# Editing a minibinder against a Marinomonas ABC transporter substrate-binding protein

The target is an ABC transporter substrate-binding protein from Marinomonas.

Target sequence: MFRFILAAILGLTTLQALAHPHVWVDTQYRVKVDATSIDQLEATWSLDLFTSTSLIAEYDIDANGELEGQEKLDMLEVLKSFETYGYFIKLKRDGTDFVPDEVHVMDVRIRDQMLWIRMAIHLPELVNLETSTLSLAFGDDELYFAMEPVEEGLVRLTGAFAEICTPAEREAEETSVAFWVDLTCKP

Starting binder: FDLEEQERRLRRLFEESGTAEELRRLLKELVVRLLARNGIEVRSEREFKRFTGVAGVAFFAAETKEELAATFREMMEQFQKYLERQERRQ

Co-folded model of the target and the binder:
Amino acid sequence: MFRFILAAILGLTTLQALAHPHVWVDTQYRVKVDATSIDQLEATWSLDLFTSTSLIAEYDIDANGELEGQEKLDMLEVLKSFETYGYFIKLKRDGTDFVPDEVHVMDVRIRDQMLWIRMAIHLPELVNLETSTLSLAFGDDELYFAMEPVEEGLVRLTGAFAEICTPAEREAEETSVAFWVDLTCKP
Amino acid sequence: FDLEEQERRLRRLFEESGTAEELRRLLKELVVRLLARNGIEVRSEREFKRFTGVAGVAFFAAETKEELAATFREMMEQFQKYLERQERRQ
């Protein structure tokens, strides 16, 4: 029941590949540059209001309170189903596809009646941002989810070396991607 | 909230508007006011999409009056479901 309801909300029929996206997701990568070589990223998603309230109501969650206990665990399990889509993460190193080693859903909360999700992304190897470019995007190739960068920018940098690193937006050729961000650090 | 009333409003605005752009403006204003009555303030096109989801995305992508009408109907159906869910939680 639990998983069928999520699938029904997400509209998993073949005819929907010809339709507009069914879910709007605000997305941001959060990259802590405590060194100019990194092997971890964080990301946040915020689901649109109508999708969020449908999920919250289906799991009988109090929208005015925090997700706690079994309700939180159940929602985390539902969100893990996105693993089959790679969580819509798109990465490249120096232009070559670069696939995360592991993605962990760290937390889910209700913020302003919307579901907010935080994920940890483990890279398969250390990336030296002084000598390589890490390119980041979100996208759903099936066009079910509109994976939309937040207005503040797709990549938020923090950490001791953030000021010598540049997240540069680059126009995407892919229809499923709003834009790419090419991340580099200067010596 | 009355879905049939929204259909009557849609039909009136559809007949009265001369262009798709005029209809979009009128329907957008109607949706913004409906959301505001329910405590949801919309200050930009991005916020509109953030609250209405896929129907809002389709609404701004629509190129004809017929497409606009279809996306408006979808938004009203989803808004009705939203309000019903909010009532169940009280």
């Amino acid at each position: 029941m639990f998983r069928f309801i999520l699938a029904a909300i997400l509209g998993l029929t073949t005819l929907q590949a010809l339709a507009h996206p069914h879910v709007w997701v605000d997305t941001q990568y959060r990259v802590k540059v405590d060194a100019t070589s990194i092997d971890q990223l964080e990301a946040t998603w915020s689901l649109d209001l109508f999708t969020s309230t449908s999920l919250i109501a289906e799991y009988d969650i109090d929208a005015n309170g925090e997700l706690e206990g079994q309700e939180k665990l159940d929602m985390l399990e539902v969100l893990k189903s996105f693993e089959t889509y790679g969580y819509f993460i798109k990465l490249k190193r120096d232009g070559t596809d670069f696939v995360p080693d592991e993605v962990h859903v760290m937390d889910v909360r209700i913020r302003d009646q919307m579901l907010w999700i935080r994920m940890a992304i483990h890279l398969p190897e250390l990336v030296n941002l002084e000598t390589s470019t890490l390119s980041l995007a979100f996208g759903d190739d099936e066009l079910y989810f509109a994976m939309e960068p937040v207005e503040e920018g797709l990549v938020r940098l923090t950490g001791a070396f953030a000021e010598i690193c540049t997240p540069a937006e680059r126009e995407a050729e892919e229809t499923s991607v709003a834009f790419w961000v090419d991340l580099t650090c200067k010596p | 909230f009355d879905l049939e009333e929204q259909e009557r409003r849609l039909r009136r605005l559809f007949e009265e508007s001369g262009t798709a752009e005029e209809l979009r403006r009128l329907l957008k204003e109607l949706v913004v006011r409906l959301l505001a009555r329910n405590g949801i303030e919309v200050r930009s096109e991005r916020e509109f999409k953030r609250f209405t989801g896929v129907a809002g995305v389709a609404f701004f992508a629509a190129e004809t009056k017929e497409e606009l009408a279809a996306t408006f109907r979808e938004m009203m159906e989803q808004f009705q479901k939203y309000l019903e869910r909010q009532e169940r939680r009280q």

Every structure and binding outcome here is computed, not measured.

## R50K

The binder's R50, in helix 3, forms a salt bridge with target D26, rests against M114 and shares a backbone hydrogen bond with L49. How would you characterise the effect of a lysine here?

Result: Neutral; predicted binding is unaltered. K50 keeps those contacts, adds hydrogen bonds to target S46 and touches D48, while binder A58 and R89 lose their packing. Either positive side chain seems able to satisfy the target's aspartate. The starting design remains the baseline.

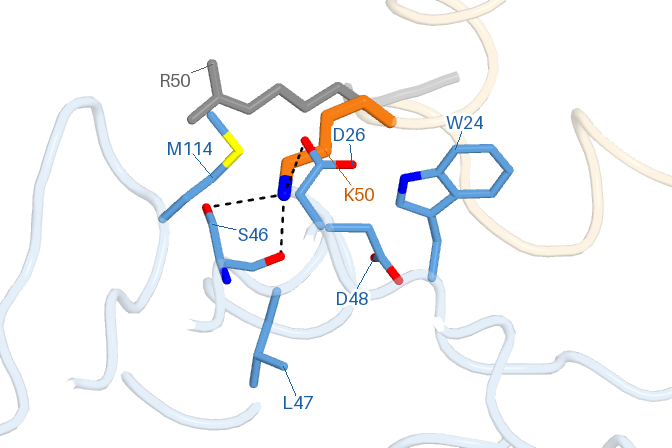
R50K beside target D26, S46, D48 and M114, with the old side chain gray, the new one orange and target residues blue. Each close-up shows one of several predicted models, with close polar atoms joined by dashes; only those that persist from model to model count as bonds in the text.

## V54P+A58E+Q78H+Y82F

In binder helix 4, V54 touches target P21 and H22, and A58 touches H20. In helix 5, Q78 meets target F50, while Y82 lies against L49, F50 and T53 and hydrogen-bonds to Q113. Does this mutant bind more tightly or more loosely than the baseline?

Result: Neither; it is predicted to bind about as well, and the baseline stays. P54, E58 and H78 still reach target H22, H20 and F50 respectively. F82, lacking a hydroxyl, trades its hydrogen bond for packing against target Q113 and leaves F50. The edits may each be tolerated, or their effects may cancel.

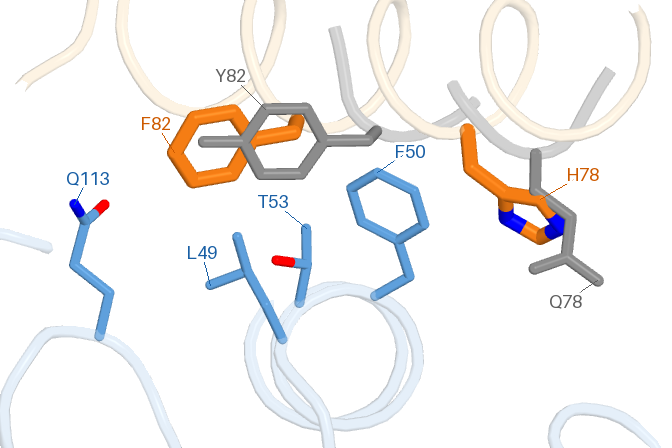
Y82F and Q78H with target L49, F50, T53 and Q113.

## R46M+A61Y+Q86R+R88P

Binder R46 forms a salt bridge with target D26, hydrogen-bonds to the P149 backbone and lies against W24, V150 and E151. Binder Q86 hydrogen-bonds to target Q113, R88 only grazes target A57, and A61 has no steady partner. In which direction do these edits shift affinity?

Result: Downward; predicted affinity drops, and the mutant is set aside with no reliable bound arrangement. Methionine cannot replace arginine's salt bridge, and proline may distort the end of helix 5, but neither edit is tested alone.

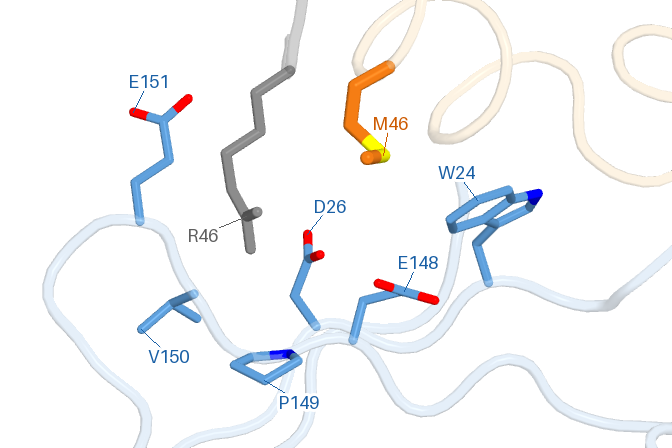
R46M with target W24, D26, P149, V150 and E151.

## F51V

Binder F51, in helix 3, rests its ring against target L49. Valine is also hydrophobic, but smaller and branched. Is the edit worth making?

Result: Probably, yes. A gain in binding is predicted, and F51V joins the baseline. V51 sits against target F50 and forms a backbone hydrogen bond with it, although binder R46 loses target V150 and binder A58 loses target H20. The smaller side chain may let the two main chains approach closely enough to pair.

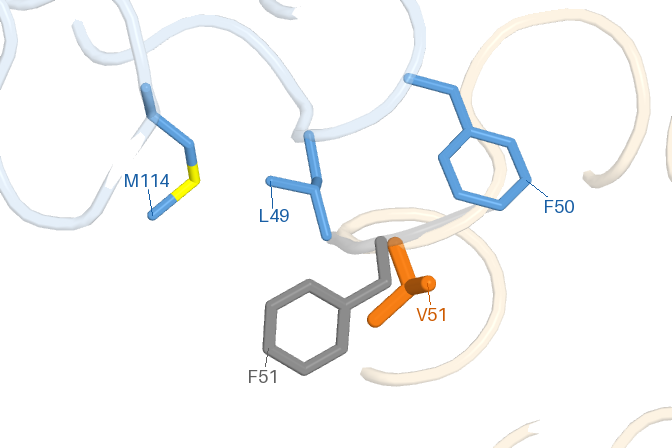
F51V with target L49, F50 and M114.

## R89S

Near the end of helix 5, binder R89 now touches target A63 and hydrogen-bonds to Q113. What effect does shortening it to serine have?

Result: Strongly unfavourable; predicted binding suffers greatly, so R89 stays. The mutant cannot be placed on the target with confidence. Serine is probably too short to make arginine's contacts, which may help anchor the helix end in this baseline, though they hardly explain so large a loss.

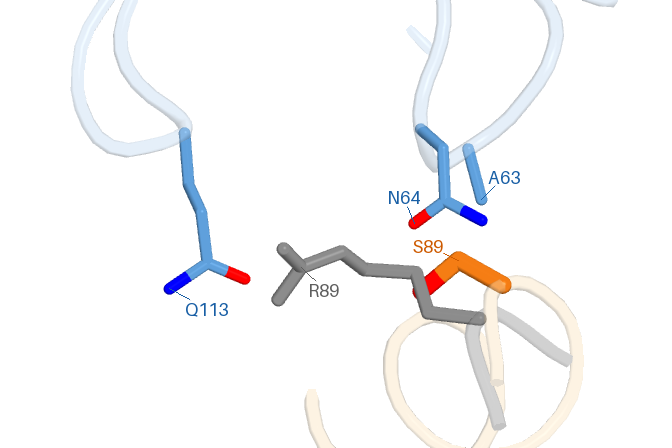
R89S, laid onto the baseline's pose, with target A63, N64 and Q113.

## K49I+G53K+A61T+Q78H

Binder K49 leans on target W24, the loop residue G53 brushes target D48, and A61 now touches target H20. Binder Q78 meets target F50 and hydrogen-bonds to S54. Would you expect tighter or looser binding with all four replaced?

Result: Far looser, by prediction, and the baseline is unchanged. No dependable complex emerges, so there are no new contacts to read. The loop may need glycine's flexibility, or isoleucine may fit the target's tryptophan poorly, but the edits cannot be separated.

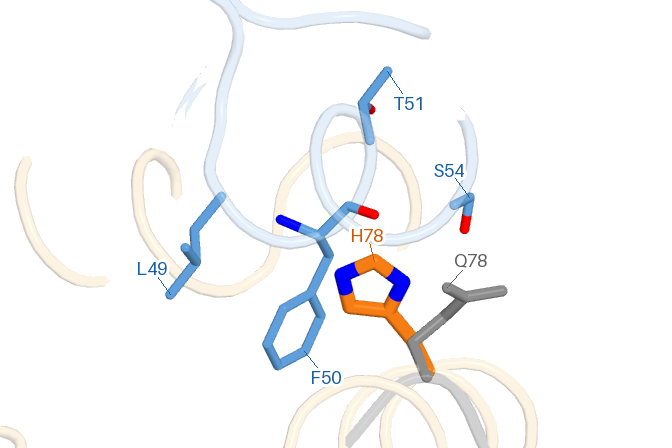
Q78H, superimposed on the baseline's pose, with target L49, F50, T51 and S54.

## V54G

Binder V54, in helix 4, presses against target H22. Glycine removes the side chain altogether. Which way do you predict affinity moves?

Result: Upward; computed affinity rises sharply, and V54G is carried forward. G54 itself only skims the target from H20 to W24, but new packing appears elsewhere: binder I40 on target L49, binder R46 on target V150, and binder V57 on target W24. Valine probably acts as a spacer, and removing it lets the surrounding surfaces settle together. A residue can touch the target and still be in the way.

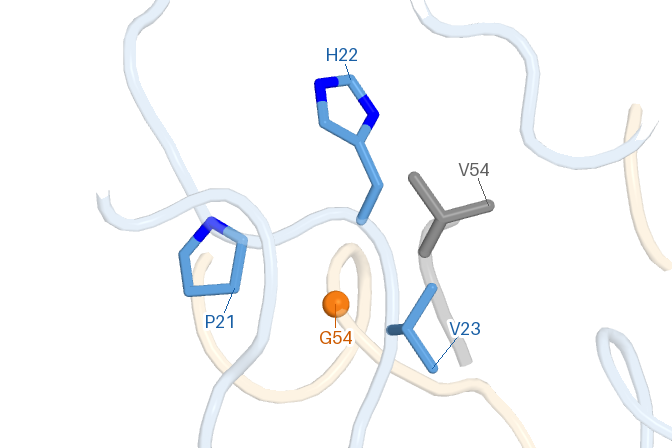
V54G with target P21, H22 and V23.

## L35F+T52N+Q78K+R85Y

Binder L35, in helix 2, scarcely reaches target F50, while binder T52 and Q78 both lie against it. Binder R85 hydrogen-bonds to target T53 and the F50 backbone, and stretches along T53, S54 and A57. Is this set worth trying?

Result: Probably, yes. Binding is predicted to improve, and all four edits enter the baseline. F35 and K78 contact target F50, while N52 largely withdraws. Y85 covers target T53, I56 and A57 and hydrogen-bonds to D60. Binder G54 gains a backbone hydrogen bond with target H22, and binder R88 bonds to the backbone of target A57 and D60. Binder R46 loses target V150, and binder E74 loses a hydrogen bond to target H20.

The new aromatic rings plausibly cover these largely nonpolar patches better, but no single edit can take the credit.

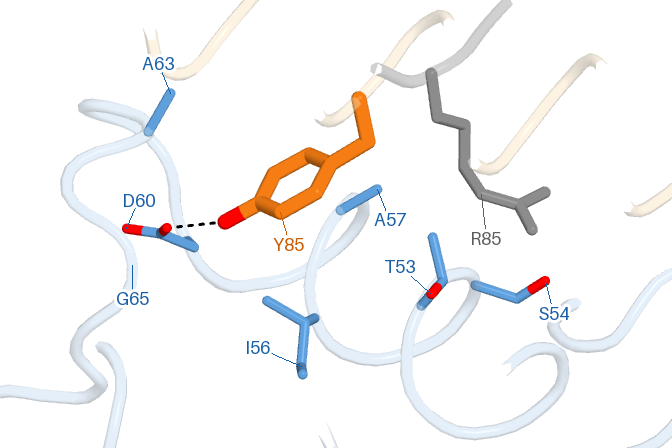
R85Y with target T53, S54, I56, A57 and D60.

## K49R+G54P+E74R+Q86H

Binder K49 rests on target W24, G54 pairs with the backbone of target H22, and Q86 hydrogen-bonds to target Q113. Binder E74 now has no stable contact. How would you describe the effect of these edits?

Result: Very unfavourable; modelled binding falls steeply, and none is kept. R49 and H86 retain their partners and R74 finds none. P54 touches target H22 without the backbone bond, binder A58 leaves target H20, and binder R88 loses its bond to target D60. Proline is the likeliest cause, since it restores bulk and lacks an amide hydrogen. Its earlier, apparently harmless appearance was in place of valine, which was already bulky.

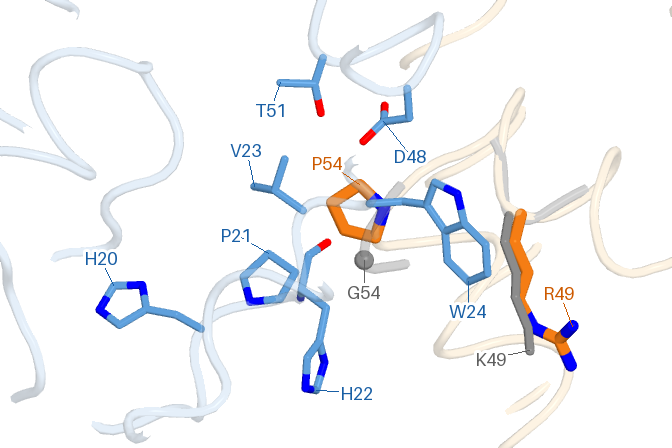
G54P and K49R with target H20, P21, H22, V23 and W24.

## Q86H

Binder Q86 hydrogen-bonds to target Q113. With histidine here as the only edit, is binding tighter or looser?

Result: Neither; the mutant is expected to bind about as well, and Q86 stays. H86 keeps the bond and adds packing against target Q113, suggesting that either polar side chain serves. Binder Y85 and R88 lose their hydrogen bonds around target A57 and D60 at no evident net cost. Q86H alone therefore seems unlikely to explain the previous loss.

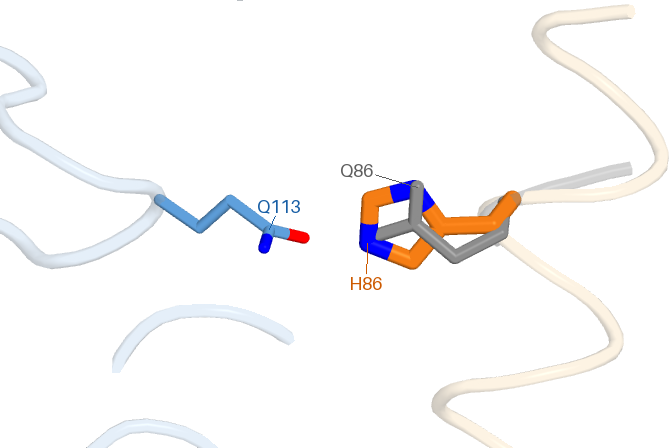
Q86H with target Q113.

## K49A+R50K+G54H+R89L

Binder K49 and R50 both touch target W24, and R50 also holds target D26, L49 and M114. Binder G54 bonds to the target's H22 backbone, while R89 now only brushes target A63, G65 and Q113. Where does affinity go?

Result: Downward; predicted affinity drops a long way, and the baseline holds. A49 still touches target W24, K50 keeps its salt bridge and backbone bond but loses its packing, and L89 meets target A63. H54 contacts target H22 without the backbone bond, and binder V57 leaves target P21. A new salt bridge from binder R46 to target E151 does not compensate. Crowding at position 54 would fit valine, proline and histidine alike, although the other edits may contribute.

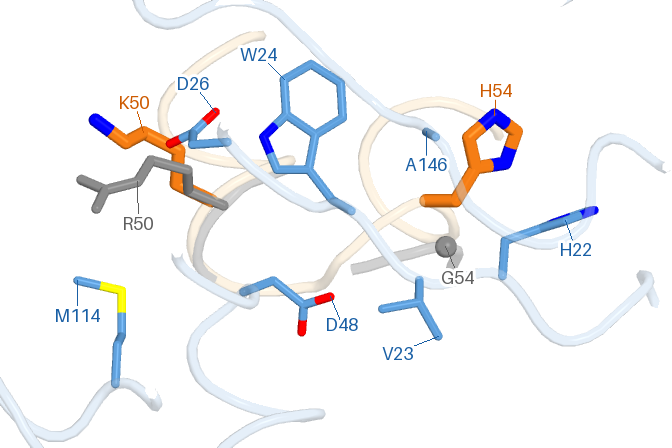
R50K and G54H with target H22, W24, D26 and M114.

## F35Y

Binder F35 lies against target F50, and tyrosine adds a hydroxyl to its ring. Is that worth doing?

Result: Not for binding; no change is expected, and F35 stays. Y35 makes the same contact, while binder R88 loses its bond to target D60. The ring appears to do the work, with the hydroxyl adding little.

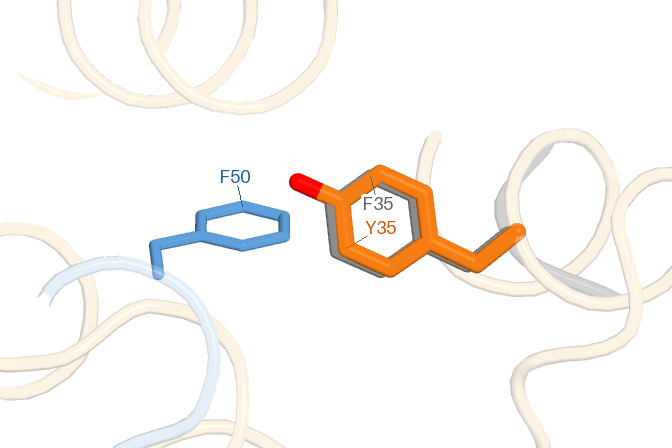
F35Y with target F50.

## K49R+E74Y+K78N+Y85K

Binder K49 touches target W24, K78 touches target F50, and E74 lacks a regular partner. Binder Y85 spans target T53, I56 and A57 and bonds to D60. What is the effect of replacing these four?

Result: Markedly unfavourable; predicted binding is much weaker, and the edits are dropped. R49 and N78 keep their partners, and Y74 reaches target L15. K85 touches target T53 and A57 and bonds to S54, but gives up I56 and D60. Binder R88 also loses its hold on target A57, D60 and A63. Losing the tyrosine may loosen this end of helix 5, though K49R, present in another much weaker mutant, is not ruled out.

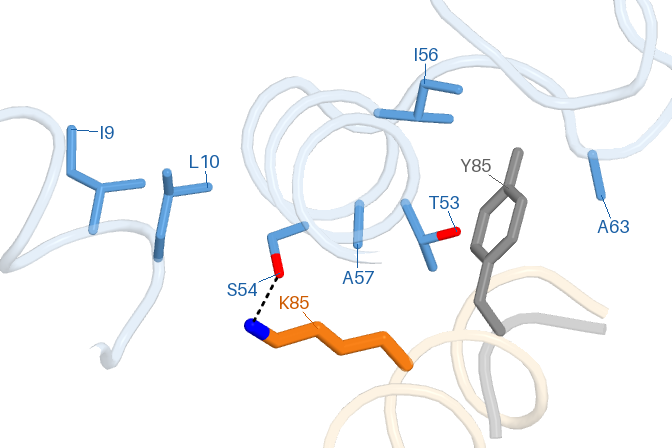
Y85K with target T53, S54, I56, A57 and A63.

## R50K on the current baseline

Binder R50 retains its salt bridge to target D26 and backbone bond to L49, and lies against both W24 and M114. In this setting, does lysine bind more tightly or more loosely?

Result: Neither; computed binding is about the same, so R50 stays. K50 preserves these contacts, touches target D48 and hydrogen-bonds to S46. As before, the shared positive charge seems to matter more than the extra contacts.

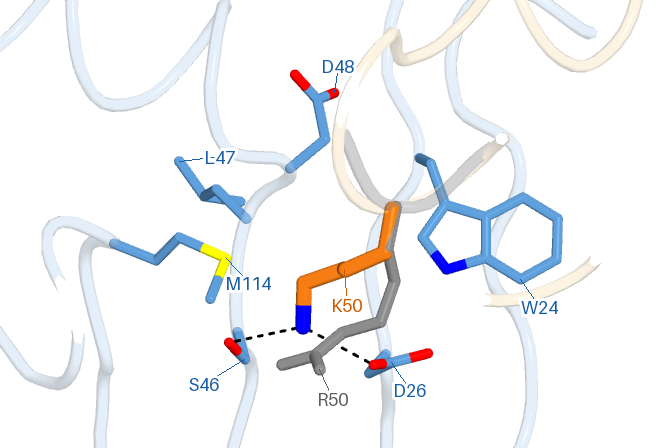
R50K with target W24, D26, S46, D48 and M114.

## K78E

Binder K78 runs alongside target F50, and glutamate reverses its charge. In which direction does affinity shift?

Result: Neither direction; predicted affinity is essentially unchanged, and the baseline stands. E78 still meets target F50, though binder R88 loses its bond to target D60. The contact probably relies on the side chain's hydrocarbon stem more than its charged tip.

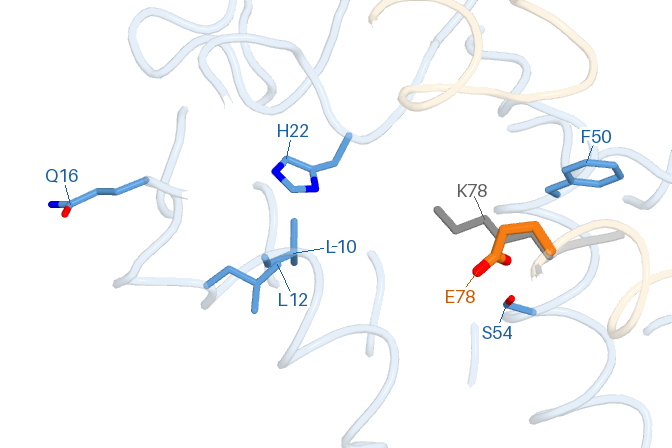
K78E with target H22, F50 and S54.

## What the target wants from a binder

The best design overall carries L35F+F51V+T52N+V54G+Q78K+R85Y. It is predicted to bind far better than the start, with a confidently modelled interface.

Final binder: FDLEEQERRLRRLFEESGTAEELRRLLKELVVRLFARNGIEVRSEREFKRVNGGAGVAFFAAETKEELAATFREMMEKFQKYLEYQERRQ

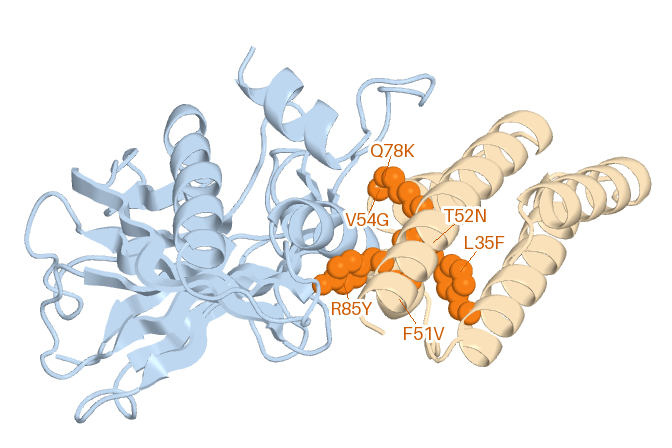
The whole final complex, with the target pale blue, the binder pale orange and side chains that differ from the start as orange spheres.

The predictions favour close backbone pairing. Valine at binder position 51 and glycine at 54, each beneficial as a single edit, bond to the main chain of target F50 and H22. Nearby, positive side chains at 46 and 50 engage target D26, with arginine or lysine serving at 50, while binder K49 and V57 cover target W24.

They also favour aromatic rings at binder 35, 79 and 82 around target F50, and tyrosine at 85 along the target helix bearing T53, I56 and A57, although this evidence comes mainly from contacts and grouped edits. Position 78 accepts either charge, and 86 accepts glutamine or histidine.

The main thing to avoid is bulk at binder 54. Serine at 89 is costly in the one setting tested, and removing R46 or Y85, or putting proline into helix 5, accompanies predicted losses in combined mutants.